User: The target is a ketosteroid isomerase-like protein from Pseudomonadota: MYDFHEPAATYQVPTAAQIAAAQDWVARFEARWARPDADALRDLMHPETRNLIPPMAAPGDREAVVEHFRGVLAMLPDFVLRVVRWAPVGDTVIIEWEGAATVAGKPLTWRGVDRISLRGDKMYEGQVYWDTRGLAERIGAAMAA
The starting design is an 83-residue minibinder: VYSYDEIIFMQAMGALKYSAQIKAEKTKEEKEKILAEFKDFLGKMSDEVEKLNAALPNPSEEDTKNVFDLKDMAYEVAKKLVE
How does it sit on the target?

Model: Every structure and effect described here is computed, not measured. The binder uses helices 1 and 3. On helix 1, D5 forms a salt bridge with target R133, which I8 also touches. E6 rests on target P55, F9 on target P55, W130 and T132, and A12 on target A136. M13 and K17 meet target M75, A15 meets target M143, and L16 nestles against target L76, I139 and M143. On helix 3, D63 also pairs with target R133, M73 covers target G140 and A144, and V77 touches target M143.

Each variant is compared with the parent, the best design so far.

User: Do E6W, K17W and M73G strengthen the binder's hold?

Model: No, predicted binding gets far weaker. The old residues touch target P55, M75, G140 and A144, but the variant cannot be placed reliably. The tryptophans may crowd the interface, while glycine removes packing and may loosen helix 3.

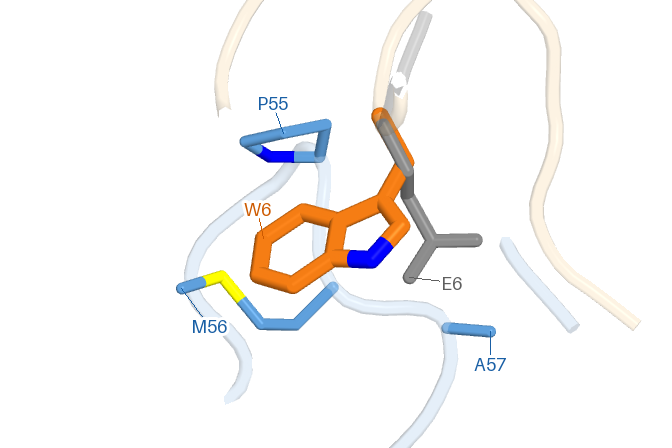
E6W laid onto the parent's pose near target P55, M56 and A57, with the old side chain gray, the new one orange and target residues blue. Dashes in these pictures mark polar contacts in a single prediction; a bond that most other predictions lack is treated as absent in the text.

User: Would F9Y with V49A count as affinity-maturing?

Model: No, predicted affinity stays about flat, so the parent stands. Y9 keeps the ring's contacts with target P55, W130 and T132 and adds target A136, suggesting room for a hydroxyl. Position 49, on helix 2, has no lasting target contact either way.

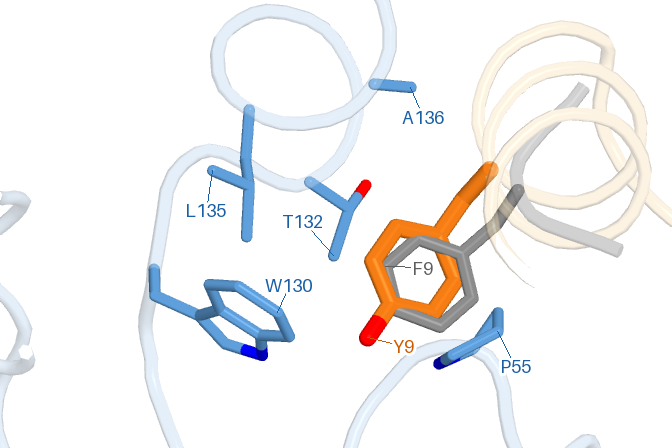
F9Y beside target P55, W130, T132 and A136.

User: What do A15E and M73F mean for target engagement?

Model: Engagement is predicted to be much weaker. A15 lies against target M143 and M73 against target G140 and A144, but the variant's pose is uncertain. A carboxylate may suit that nonpolar patch poorly, and a rigid ring may fit less easily than flexible methionine.

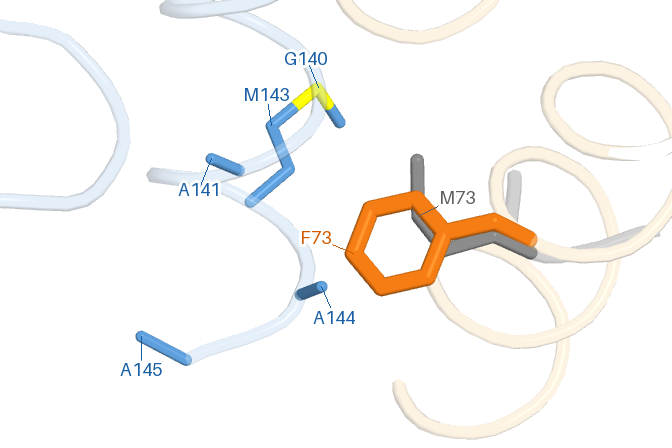
M73F laid onto the parent's pose near target G140, M143 and A144.

User: Does D63M show enhanced affinity over the parent?

Model: No, predicted affinity is greatly diminished. Methionine cannot replace the salt bridge from helix 3 to target R133, and no dependable pose emerges. This parent may rely on that charge pair, or tolerate a nonpolar side chain there poorly.

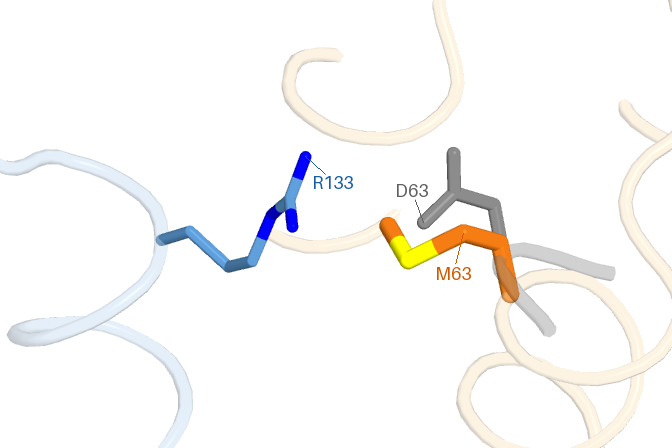
D63M beside target R133.

User: Do F9H and D63W tighten the binder's grip?

Model: No, modelled binding is far weaker, with no clear docking arrangement. Histidine offers a smaller, more polar ring where F9 meets target P55, W130 and T132, and tryptophan removes a charge facing target R133. Either could contribute.

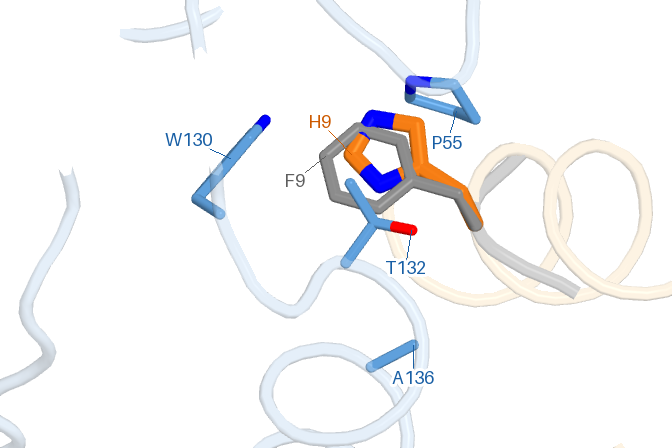
F9H laid onto the parent's pose near target P55, W130 and T132.

User: Would E6A be considered an affinity-maturing change?

Model: Yes, it is predicted to mature affinity, and it becomes the parent. Both glutamate and alanine touch target P55, so the contacts alone do not explain the gain. Alanine favors helices and may spare the cost of holding a charge against proline.

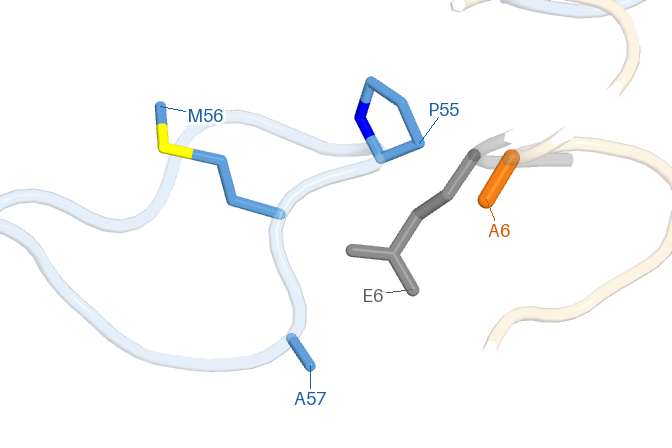
E6A beside target P55, M56 and A57.

User: Predict the consequence of D5Y with N66Y for engagement.

Model: Probably much weaker engagement. In the parent, D5 pairs with target R133, which N66 only grazes from helix 3. The variant has no trustworthy pose, perhaps because it loses the charge pair or puts too much bulk around the arginine.

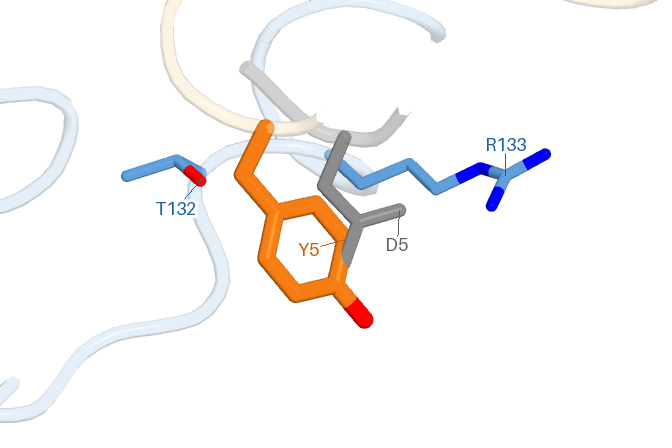
D5Y beside target T132 and R133.

User: Does L70Y enhance affinity over the parent?

Model: Yes, predicted affinity is enhanced, and L70Y is carried forward. On helix 3, L70 only brushes target G140, whereas Y70 lies against target A136 and G140 and hydrogen-bonds to their backbone. Binder V77 also gains target A144. Those small target residues probably leave the backbone within tyrosine's reach.

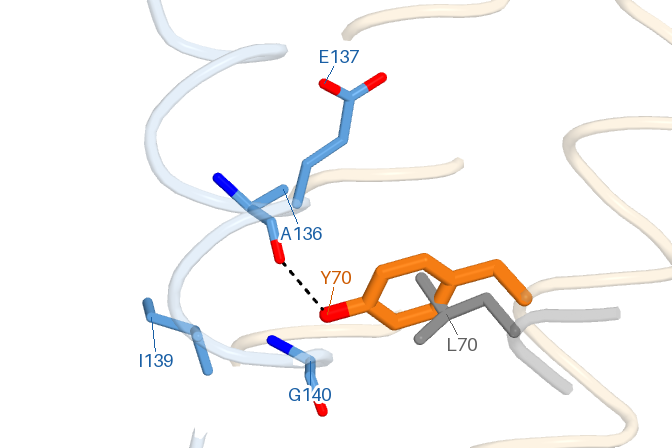
L70Y beside target A136, E137, I139 and G140.

User: Do Y4F and D63H strengthen binding?

Model: No, predicted binding stays roughly where it is, and neither is kept. Position 4 on helix 1 makes no persistent target contact before or after. H63 loses the salt bridge to target R133, so that bridge seems dispensable here. The contrast with D63M could reflect histidine's polarity or the support of A6 and Y70.

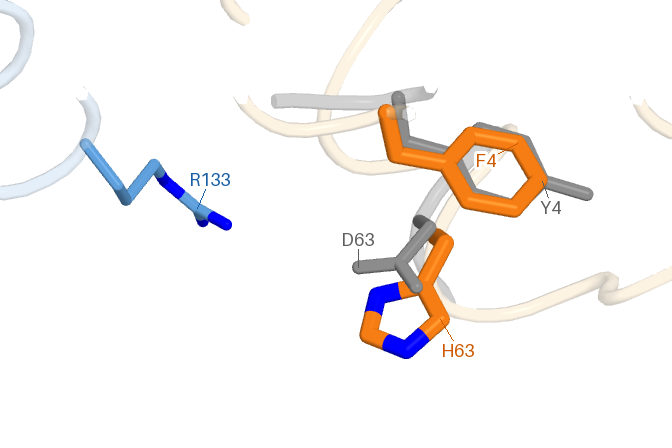
D63H and Y4F, shown with target R133.

User: Would L16R mature affinity?

Model: No, it sharply erodes predicted affinity. L16 sits among target L76, I139 and M143, and with arginine the binder finds no convincing placement. Burying a charge in that hydrophobic patch is probably costly.

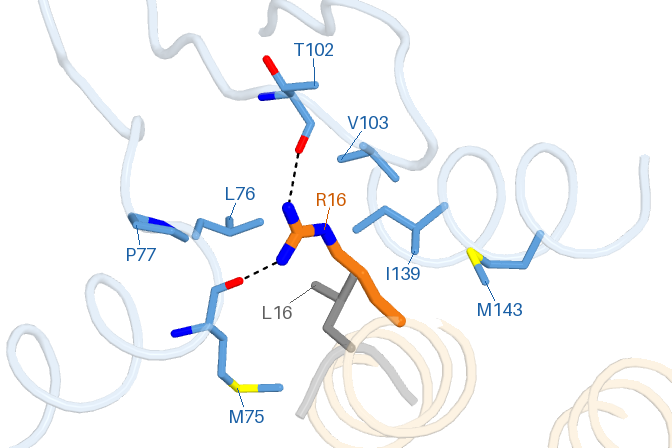
L16R near target M75, L76, I139 and M143.

User: How should D5W with F9N affect engagement?

Model: Much weaker engagement is expected, and the pose is unresolved. Tryptophan cannot form D5's salt bridge with target R133. Small, polar asparagine is also unlikely to replace F9, which spans target P55, W130, T132, L135 and A136 in this parent.

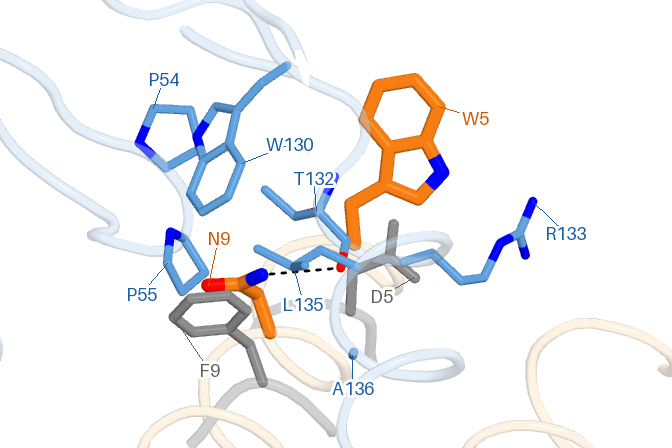
F9N and D5W near target P55, W130, T132 and R133.

User: Does the variant with A6H, F9M and L16F show enhanced affinity?

Model: No, computed affinity falls steeply. The substitutions enlarge the residue on target P55, remove the ring beside target W130, and put a ring against target L76, I139 and M143. Poor shape matching is plausible, but without a reliable pose the cause stays open.

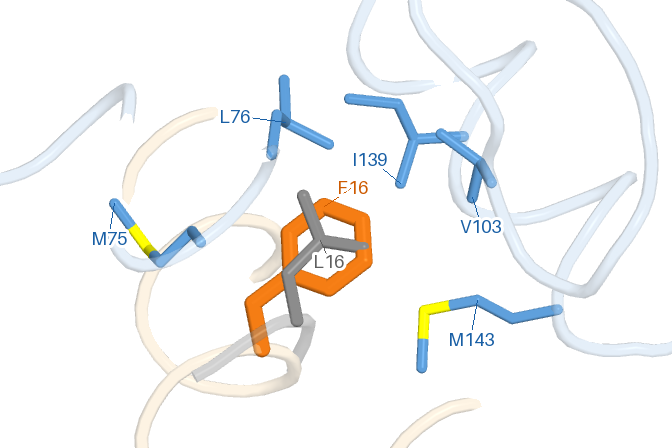
L16F near target L76, V103, I139 and M143.

User: Do D5I and I8V strengthen the hold on the target?

Model: No, predicted binding gets far weaker. I5 still touches target R133 but makes no salt bridge, and the shorter V8 leaves that arginine and only skims target A136. Although binder L16 gains target M75, the weaker grip on the arginine probably matters more.

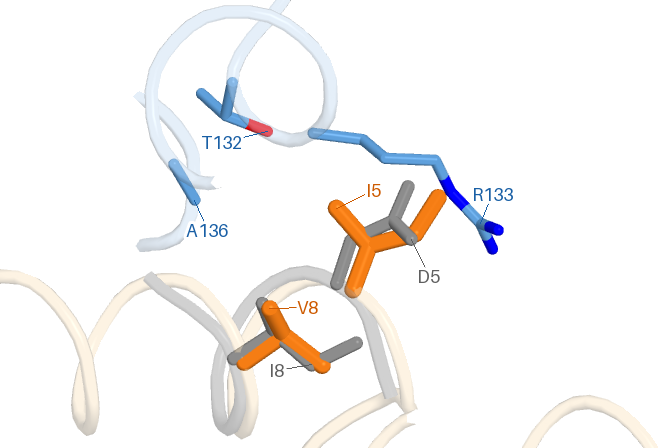
D5I and I8V beside target T132, R133 and A136.

User: Would A15L with N66A be affinity-maturing?

Model: Yes, predicted affinity improves, and both enter the parent. Position 15 still contacts target M143, and position 66 still just grazes target R133. Leucine may cover the methionine more fully and alanine may steady helix 3, but their effects cannot be separated.

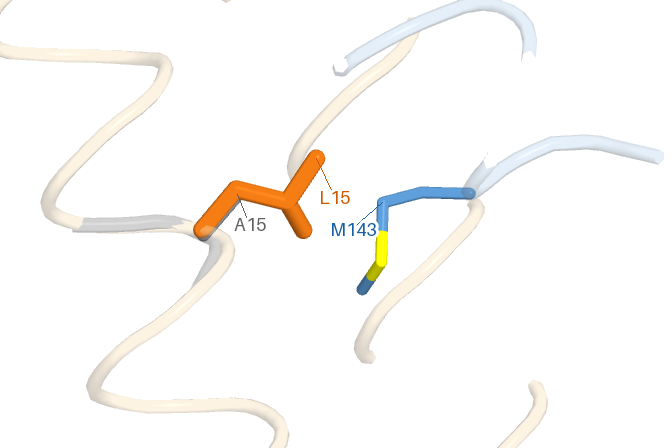
A15L beside target M143.

User: Predict how M13I and L16W change engagement.

Model: Probably weaker engagement. I13 keeps the contact with target M75. W16 retains target M143 but trades target L76 and I139 for target M75 and A104, while binder M73 loses target G140. The indole seems too large for leucine's niche.

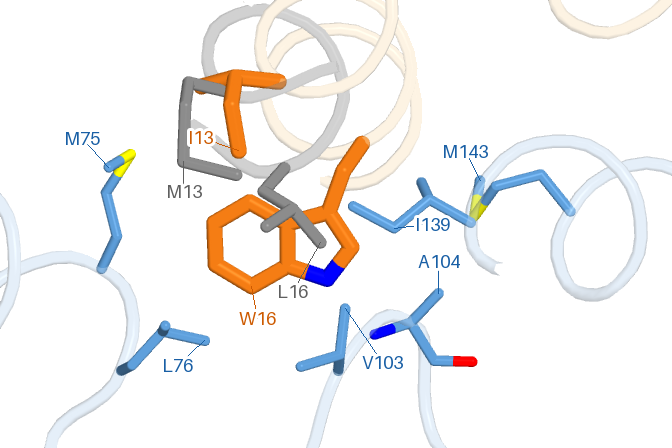
L16W and M13I near target M75, L76, A104, I139 and M143.

User: Do D5A and L15Y give higher affinity than the parent?

Model: No, predicted affinity is much lower. A5 touches target R133 without the salt bridge, and Y15 stays on target M143. Binder Y70 and A74 gain that methionine, but L16 loses target L76 and M143, and V77 loses target A144. Both the missing charge and the rearranged packing may contribute.

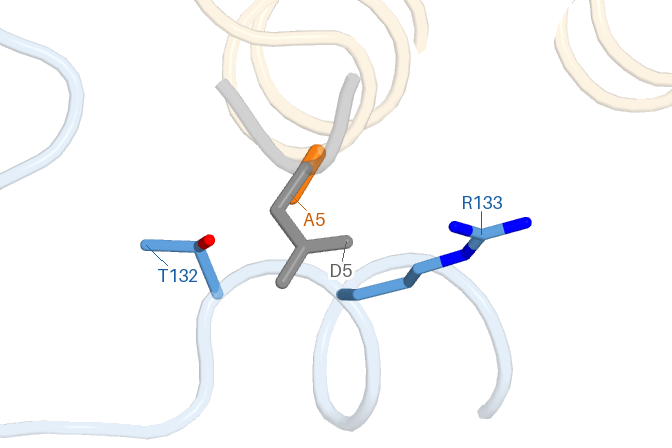
D5A beside target T132 and R133.

User: Do A6I, F9Y and T27S strengthen binding?

Model: Yes, predicted binding strengthens, and all three are carried forward. I6 stays on target P55, and Y9 keeps target P55, W130 and T132 while releasing target L135 and A136. Binder L16 loses target M143, and loop position 27 has no stable target contact in either form. Since the earlier variant containing F9Y is neutral, a snugger fit of isoleucine on the proline is plausible, though no variant isolates it.

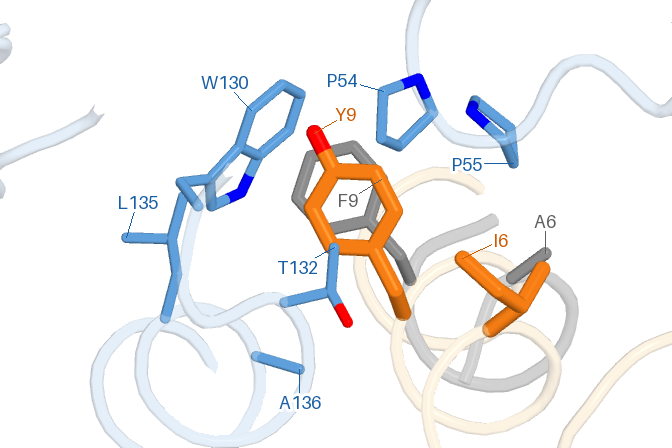
F9Y and A6I near target P54, P55, W130 and T132.

User: Would Y2I, D5E and Y9S together mature affinity?

Model: No, they severely erode modelled affinity. Loop residue 2 loses target A57, and S9 keeps target P55 and T132 but no longer reaches target W130. E5 touches target R133 without forming the salt bridge, hinting that side-chain length matters as well as charge.

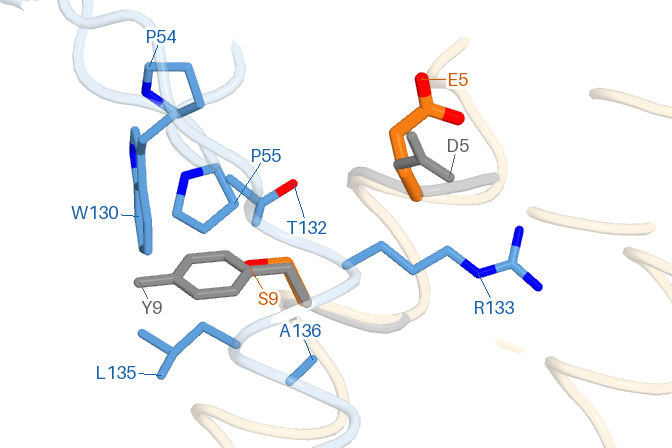
Y9S and D5E near target P55, W130, T132 and R133.

User: What is the likely consequence of A12R for engagement?

Model: Far weaker engagement is predicted. A12 sits on helix 1 directly against target A136, and the variant has no well-defined pose. There is probably too little room for a long, charged side chain, and nearby target R133 may repel it.

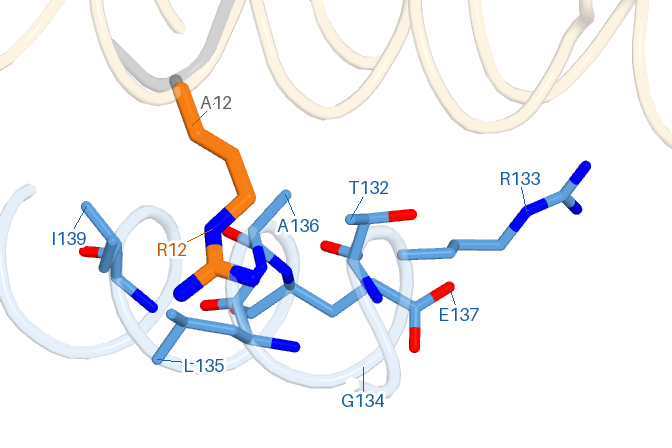
A12R laid onto the parent's pose near target R133, A136 and I139.

User: Which design comes out best overall?

Model: The best carries E6I, F9Y, A15L, T27S, N66A and L70Y relative to the start. It is predicted to bind far better, with a confidently modelled interface.
Its sequence is: VYSYDIIIYMQAMGLLKYSAQIKAEKSKEEKEKILAEFKDFLGKMSDEVEKLNAALPNPSEEDTKAVFDYKDMAYEVAKKLVE

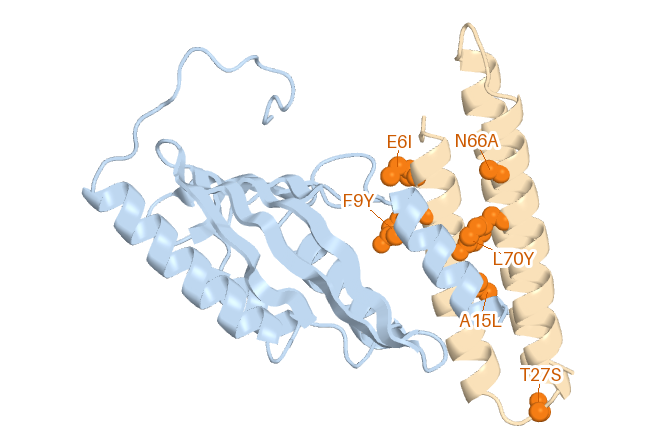
The whole final complex, with the target pale blue, the binder pale orange and side chains that differ from the start as orange spheres.

User: What does this target want from a binder?

Model: The predictions favor a largely nonpolar face with an aspartate at binder position 5, paired with target R133 and flanked by I8. Every variant replacing D5 fares far worse, though each has other substitutions too. The second salt bridge, from D63, appears less consistently needed.

Around target P55 and W130, they favor alanine or isoleucine at binder position 6 and phenylalanine or tyrosine at 9. Along target A136 to A144, they favor a small residue at binder position 12 and a tyrosine at 70 that reaches the target backbone, with L15, M73 and V77 supplying nonpolar packing. Leucine at binder position 16 appears to suit target L76 and I139 best.

They argue against arginine at binder positions 12 and 16 and, in the starting design, methionine at 63. Less directly, because these come in combinations, they disfavor aromatic bulk at 16, glutamate or tyrosine at 15, glycine or phenylalanine at 73, and giving up the six-membered ring at 9.